# Mutating a nanobody against a bacterial addiction module antitoxin

The target was a bacterial addiction module antitoxin.

Target sequence: MRELIWTHRALKRLDDIADFIARDNPVRAQTFVTELRNKLEVLRTQPLGRSGRVFGTKELVLHPNYLAVYRIKGDQVQVLTILHTAQNK

Starting nanobody, numbered sequentially along the chain: QVQLVESGGGLVQPGGSLRLSCAASGFTFIDAIMYWVRQAPGKGPEWLSHMTGRDGSTKYTDSVKGRFTISRDNAKNTLYLQMNSLKPDDTAVYYCVADLLTPDDDEYWGQGTQVTVSS

Computed backbone of the complex, before any changes:
């Protein structure tokens, strides 16, 4: 089972998502972020998702609006960021 | 301009203790994964222990678990390795390594400090 590492960038993105939702629904903001974090726990055992846009990364859709960019490095899964899926960049 | 400077190595008798320090600069210390790695003569590097991110989670390889303790002082940007119950097999150059967790997958190594365990 791999160690799940949250980068500062990924944690900041979660905070931003929570802040955005909390403007209209503070209770949902907390539960939603928890759901996103829980979906990434599977990566400790299964490298789900597709090859990412950046070499050496993978992308896992967490929600219709959000995906995680992560990298496997040795016994670590490193969550590099969370992106909004409508960001066409 | 990332700098990692190890210190605290030296000659010690079997069963003894040493505390290694690694002074870090040029990056956001608490956002990196910090490692202790050692390399004995004629052997490949052995990744001993690391401390992760803001939560400070730690991991150890089996050969040092229970004898070595990784810790840090975030105010001083300094990583430590407390080494107890030292054995001759612990003789090596000990390196501090930082993974900055950037998309470029950059790792930075210090110059190392020699630890010699000998009767």
């Amino acid at each position: 089972m791999r160690e799940l590492i949250w980068t500062h960038r990924a944690l900041k993105r979660l905070d931003d998502i929570a802040d955005f939702i909390a403007r209209d629904n503070p209770v949902r903001a907390q539960t939603f972020v928890t759901e996103l974090r829980n979906k990434l726990e599977v990566l400790r055992t299964q490298p789900l998702g597709r090859s990412g846009r950046v070499f050496g990364t993978k992308e896992l859709v967490l929600h219709p609006n959000y995906l995680a960019v992560y990298r496997i490095k040795g016994d670590q899964v490193q969550v590099l960021t969370i992106l909004h899926t409508a960001q066409n960049k | 301009q990332v700098q990692l400077v190890e210190s605290g190595g030296g000659l010690v008798q079997p069963g003894g203790s040493l505390r290694l320090s690694c002074a870090a600069s040029g990056f956001t210390f608490i956002d990196a994964i910090m490692y202790w790695v050692r390399q004995a003569p004629g052997k490949g590097p052995e990744w001993l222990s690391h401390m992760t991110g803001r939560d400070g989670s730690t991991k150890y390889t089996d050969s040092v678990k229970g004898r070595f303790t990784i810790s840090r002082d975030n105010a001083k940007n300094t990583l430590y390795l407390q080494m107890n119950s030292l054995k001759p097999d612990d003789t090596a150059v000990y390196y501090c390594v930082a993974d900055l967790l950037t998309p470029d997958d950059d790792e930075y190594w210090g110059q190392g400090t020699q630890v010699t365990v000998s009767s």

The structures and binding outcomes here are all computer predictions, and none was measured.

1. What happened to predicted binding with R54I/D105P was that it went down. In the starting nanobody, R54 in CDR2 hydrogen-bonded to the target's H8, while D105 in CDR3 rested against the target's R71 and formed a salt bridge with its K73. Isoleucine and proline can make neither of those polar interactions with their side chains. That may have been the cost, but the mutant had no reliable modelled pose in which to check. The starting design remained the incumbent, the one to beat.

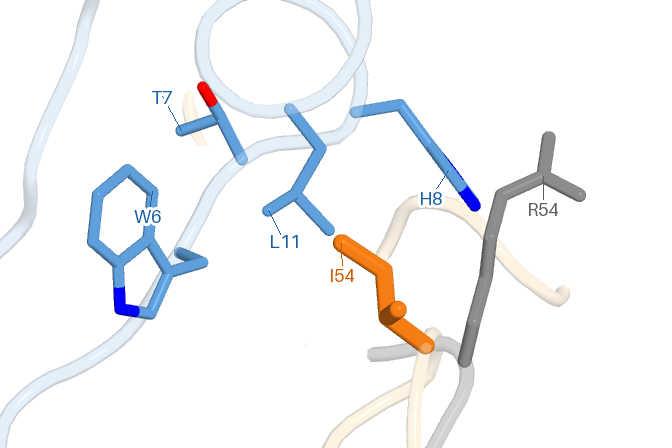
R54I beside the target's W6, T7, H8 and L11, with the old side chain in gray, the new one in orange and target residues in blue. These views use one predicted model apiece and draw its polar contacts as dashes; only those that persist from model to model count as bonds in the text.

2. As a result of D31E/R54I/D105P/E107D, predicted affinity increased sharply. I54 packed against the target's helix at H8 and L11, a sensible home for a hydrophobic side chain, and P105 hydrogen-bonded to the target's K73 through its backbone. The binder's L101 also reached the target's I5, and its P103 gained a backbone hydrogen bond to the target's R71. The acid swaps preserved existing contacts, with E31 in CDR1 still on the target's H8 and D107 in CDR3 still salt-bridged to K73. Yet those swaps were all that separated this mutant from the first, so one or both mattered in a way their own contacts do not explain. All four mutations were carried forward.

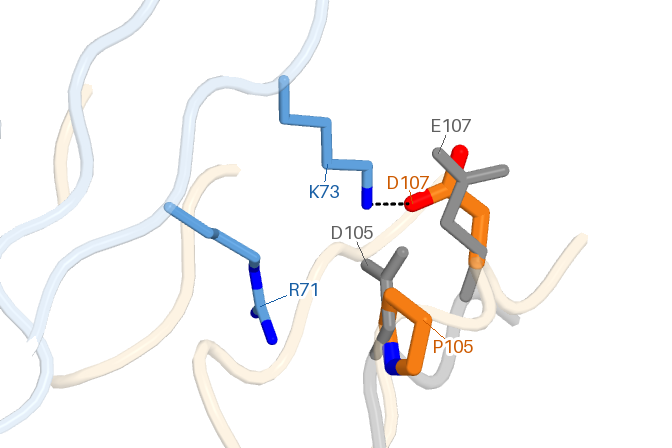
D105P and E107D with the target's R71 and K73.

3. With P103Y, the complex was predicted to form much more readily. Proline at this CDR3 position had offered a backbone hydrogen bond to the target's R71. Tyrosine kept that bond and laid its ring against the target's V54, T57, V69 and L80. This is a largely hydrophobic patch, and covering it with a broad aromatic side chain probably shielded surface that proline was too small to reach. Because the mutation came alone, it could take the credit, and Y103 joined the incumbent.

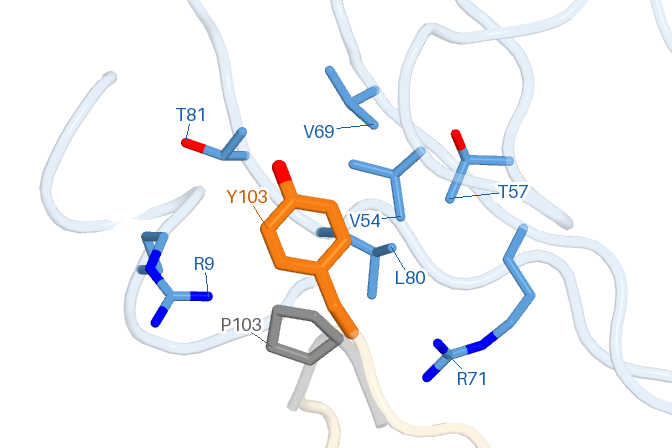
P103Y among the target's R9, V54, T57, V69, R71, L80 and T81.

4. Under D99E/P105W, predicted binding went down a long way. The incumbent's D99, in CDR3, formed a salt bridge with the target's K73 and a hydrogen bond with its Q78, while P105 lay against the target's R71 and bonded to K73 through its backbone. Glutamate keeps the charge but carries it farther out, and tryptophan puts a bulky side chain where a compact ring had constrained the loop. Either could have upset the fit. No convincing pose emerged to settle the question, and both were dropped.

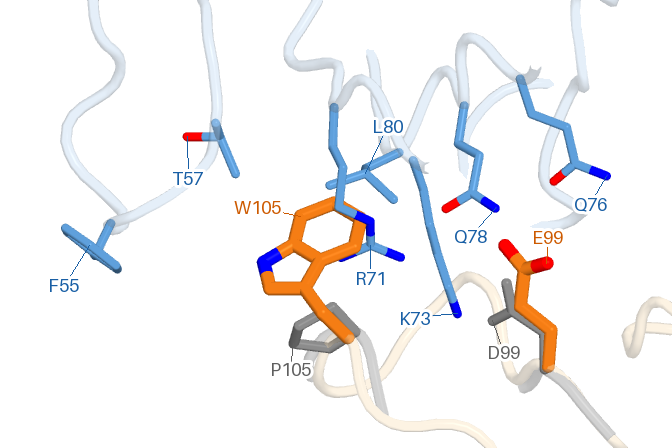
P105W and D99E laid onto the incumbent's pose, near target residues including R71, K73, Q76 and Q78.

5. I33V/I54S/L101I/Y103F decreased predicted affinity steeply. Shortening I33 in CDR1 left it only grazing the target's I5, and I101 lost I5 too, although it kept the target's T7 and Q78 and added a backbone hydrogen bond to R9. S54 left the target's H8 for W6 and T7, and the binder's I30 and E31 made new contacts nearby. F103 still covered the hydrophobic patch but no longer had its backbone bond to the target's R71. The new contacts evidently did not make up for the losses, of which the uncovering of I5 is one plausible culprit. The incumbent stood.

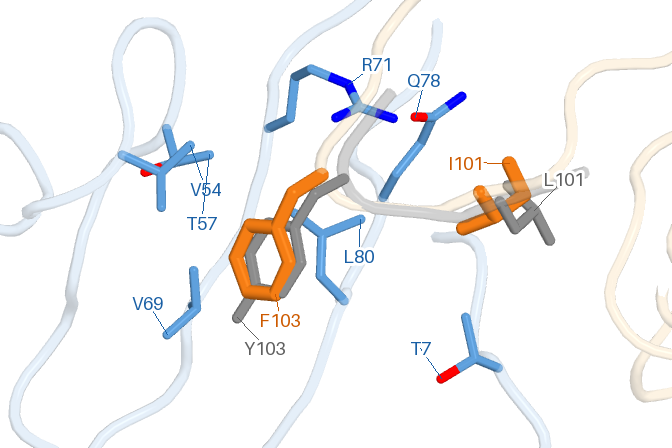
Y103F and L101I with the target's T7, V54, T57, V69, R71, Q78 and L80.

6. When the binder underwent P105E, its complex with the target was expected to form less readily. An acid looks like a natural partner for the target's R71 and K73, but E105 formed no salt bridge with either. It simply repeated proline's packing against R71 and backbone bond to K73, so the contacts do not explain the decline. One possibility is that proline, whose ring restricts the backbone, helped hold CDR3 in a shape suited to the target. P105 stayed.

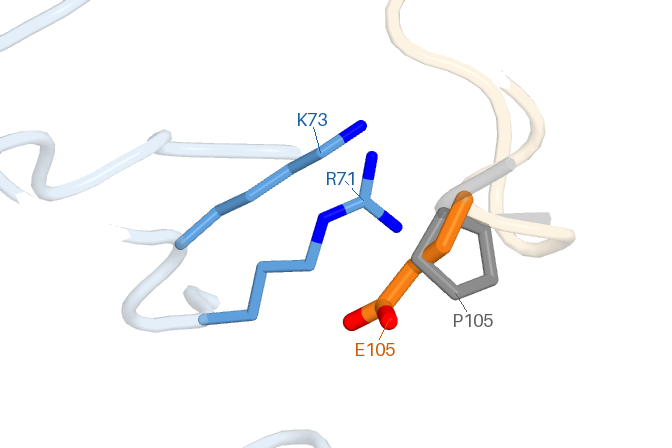
P105E next to the target's R71 and K73.

7. What happened to modelled binding with T52I/D104V/P105A/D107E was that it fell heavily. In CDR2, I52 packed on the target's I5, which threonine had only brushed. V104 was as peripheral as the aspartate before it, and E107 retained the salt bridge to the target's K73. A105, however, lost the backbone bond to K73. Elsewhere the binder's L101 came away from I5, and its Y103 from the target's T57 and V69. That pattern suggests a CDR3 loop seated less well, though no one mutation could be blamed. None was kept.

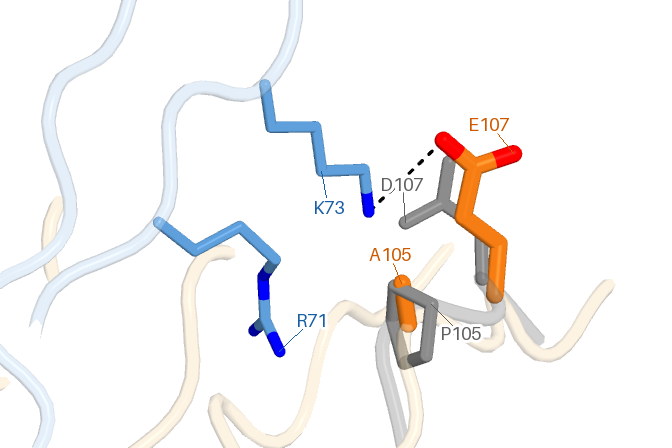
P105A and D107E alongside the target's R71 and K73.

8. As a result of I54P/Y103H, computed affinity decreased greatly. The binder's P54 still touched the target's H8 and added T7 and L11, so there was no obvious loss there. H103 kept the backbone bond to the target's R71 but gave up all of tyrosine's packing on V54, T57, V69 and L80. Histidine is smaller and more polar, and its failure to cover that patch is the likelier explanation, although proline may also have strained CDR2. The incumbent was unchanged.

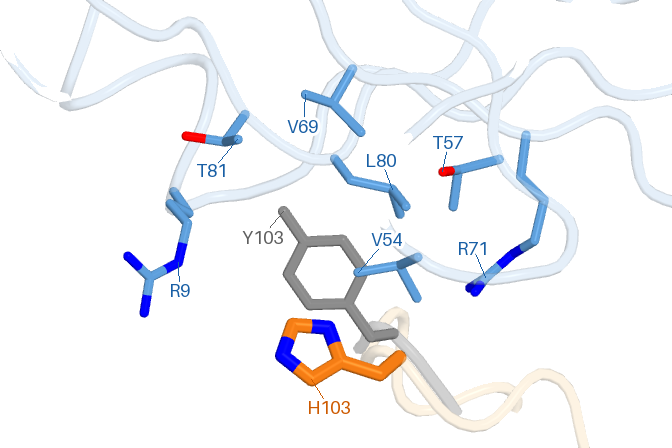
Y103H facing the target's V54, T57, V69 and L80, with R9, R71 and T81 also drawn.

9. Given T52V/Y103F, the binder was predicted to form its complex more readily. Valine is about the size of threonine but has a methyl in place of the hydroxyl, and V52 turned a glancing contact with the target's I5 into real hydrophobic packing. F103 lay against the target's R9, V54 and L80, no longer engaging T57 or V69, and this time it kept the backbone bond to R71. Tyrosine's hydroxyl thus appeared dispensable. Phenylalanine had also featured in the much poorer fifth mutant, so it was no guarantee, and the gain could not be divided between the two mutations. Both went into the new incumbent.

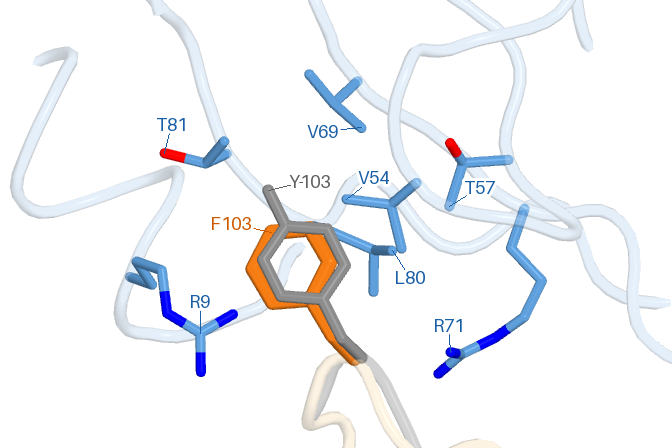
Y103F with the target's R9, V54, T57, V69, R71, L80 and T81.

10. With Y35F/I54L/D99G/D106P, predicted binding dropped sharply. Y35F removed the hydroxyl available for CDR1's hydrogen bond to the target's Q76, and D99G removed the carboxylate that engaged its K73 and Q78. I54L reshaped the side chain lying on the target's H8 and L11, while D106P constrained a CDR3 position that had hardly met the target. Losing two polar anchors seems the most likely cause, but the mutant could not be placed on the target with any confidence. It was set aside.

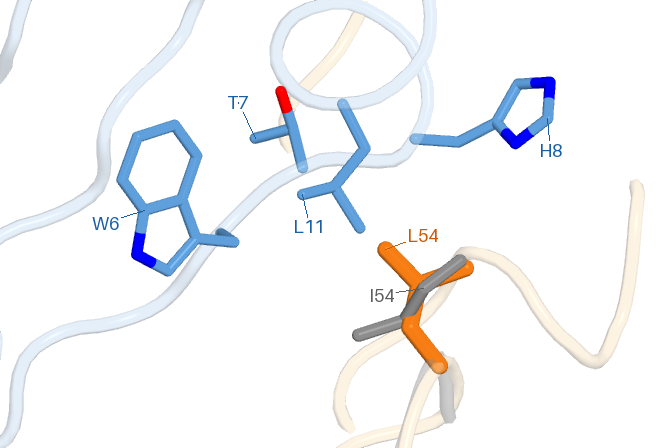
I54L superimposed on the incumbent's pose, beside the target's W6, T7, H8 and L11.

11. P105Y lowered the expected affinity. Tyrosine still packed against the target's R71 but lost proline's backbone bond to K73, and the binder's I54 slipped off the target's L11. There were gains as well: the binder's D99 and D104 made a salt bridge and a backbone hydrogen bond, respectively, with R71, and its E31 hydrogen-bonded to the target's H8. These extra polar contacts did not add up to a better design. Since glutamate had fallen short here even with the K73 bond intact, proline's shape may have mattered beyond that bond. It was retained.

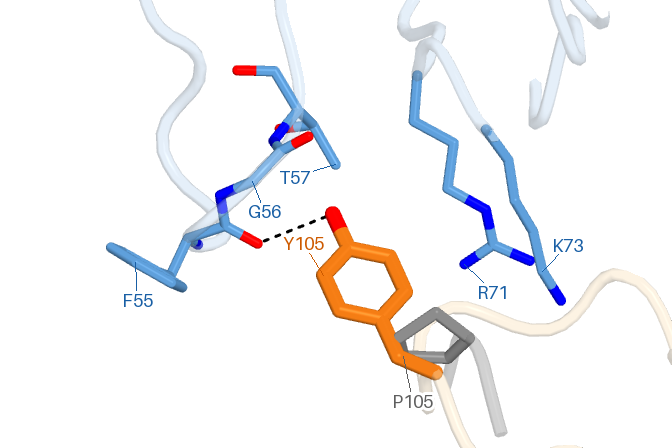
P105Y near the target's F55, G56, T57, R71 and K73.

12. When the binder underwent D104P/P105G, the modelled complex formed far less readily. This pair moved the proline back one place in CDR3. P104 found no lasting contact, where aspartate had skimmed the target's R71, and G105 kept the backbone bond to K73 but had no side chain to pack against R71. The binder's F103 picked up the target's T57 while losing its own backbone bond to R71, and the binder's I54 left L11. A proline next door to a flexible glycine apparently could not support the same loop arrangement, and the incumbent held.

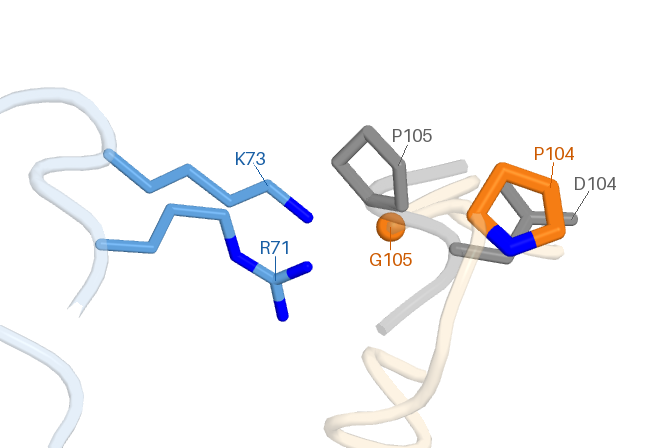
P105G and D104P with the target's R71 and K73.

13. What happened to predicted binding with K59E/D107M was that it went down substantially. The binder's K59, in CDR2, had rested against the target's E3, so glutamate would bring like charges together. Methionine at 107 could not replace aspartate's salt bridge to the target's K73. Both mutations worked against the charge pattern of this surface, though without a trustworthy pose that reading remains an inference. Neither was carried forward.

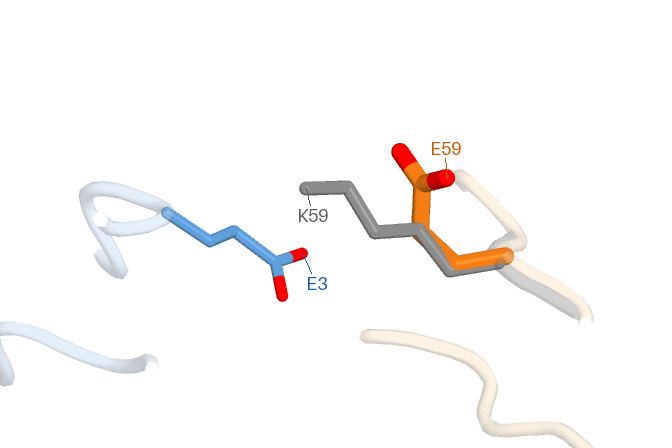
K59E placed on the incumbent's pose, opposite the target's E3.

14. As a result of Y35P/S57Y, predicted affinity decreased. The binder's Y35 had hydrogen-bonded to the target's Q76, whereas P35 made no consistent contact with the target. Proline also tends to sit badly in a strand like the one here at the end of CDR1. In CDR2, the much larger Y57 only grazed the target's E3, just as serine had. The change at 35 therefore looks like the main cost, and the incumbent stayed.

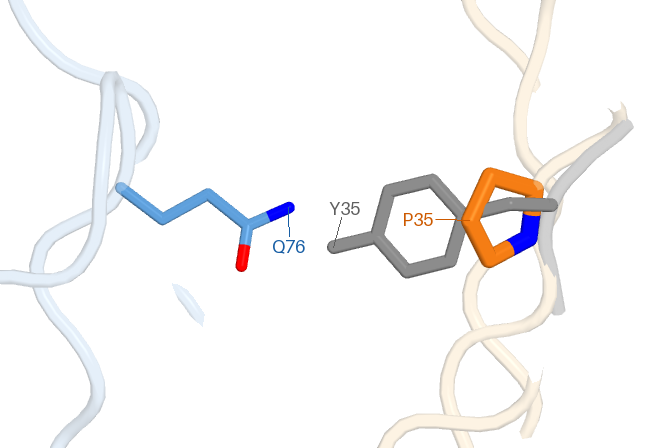
Y35P and the target's Q76.

15. With I54V/K59E/F103L/D107K, the complex was expected to form much less readily. The binder's E59 would again face the target's acidic E3, and K107 would put a positive charge where aspartate had paired with the target's K73. Meanwhile, the binder's V54 offered less bulk to the target's H8 and L11, and L103 replaced the aromatic ring on the hydrophobic patch. Repulsion and thinner packing are both plausible, but there was no dependable pose to tell them apart. The mutant was discarded.

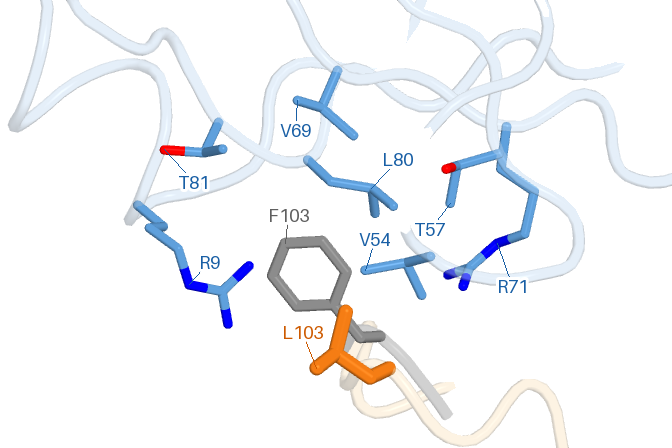
F103L overlaid on the incumbent's pose, among target residues including R9, V54, R71 and L80.

16. Under K59A/D99T/F103G/D106N, computed binding fell steeply. Alanine removed the binder's positive charge beside the target's E3, threonine removed the acid that paired with its K73, and glycine left no side chain to cover its V54 and L80. D106N was a mild change at the fringe of the interface. This mutant also lacked a credible pose, so the individual costs were unknown, and the incumbent remained.

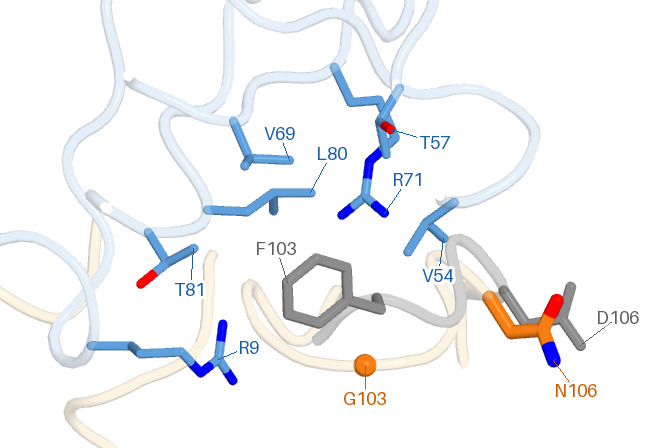
F103G and D106N mapped onto the incumbent's pose, with target residues including R9, V54, R71 and L80.

The best design overall was the ninth mutant, which differed from the start by D31E/T52V/R54I/P103F/D105P/E107D. It had a confidently modelled interface and was predicted to bind far better than the starting nanobody.

Final sequence: QVQLVESGGGLVQPGGSLRLSCAASGFTFIEAIMYWVRQAPGKGPEWLSHMVGIDGSTKYTDSVKGRFTISRDNAKNTLYLQMNSLKPDDTAVYYCVADLLTFDPDDYWGQGTQVTVSS

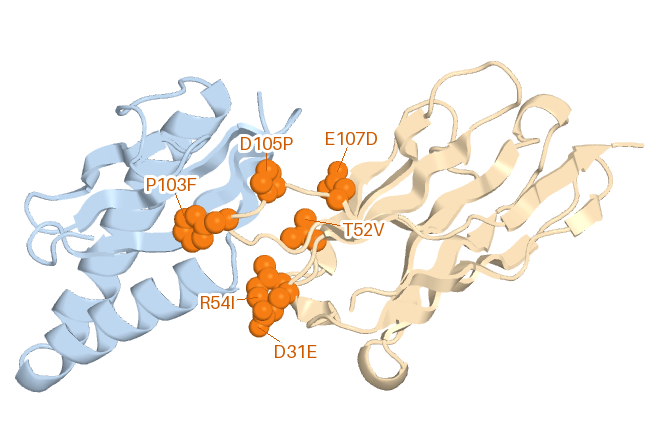
The whole final complex, with the target in pale blue, the binder in pale orange and the side chains that differ from the start as orange spheres.

Against this target, the predictions favor a large aromatic side chain, phenylalanine or tyrosine, at binder position 103, covering the patch around the target's V54 and L80. That was the clearest gain from a single mutation. They also favor proline at 105, where glutamate and tyrosine each did worse on their own, and a CDR3 backbone that hydrogen-bonds to the target's R71 through 102 and 103 and to K73 through 105.

The remaining preferences rest on combined mutations and modelled contacts, so they are less certain. The favored binder gathers hydrophobic I33, V52 and L101 around the target's I5, and sets E31 against H8 and I54 against H8 and L11. It offers aspartates at 99 and 107 to the target's K73, with D99 also bonding to Q78. It keeps Y35 for the target's Q76, and H50 and K59 for its E3. The predictions argue against a small or more polar side chain at 103, replacing the proline at 105, giving up either aspartate or Y35, and placing an acid opposite the target's E3.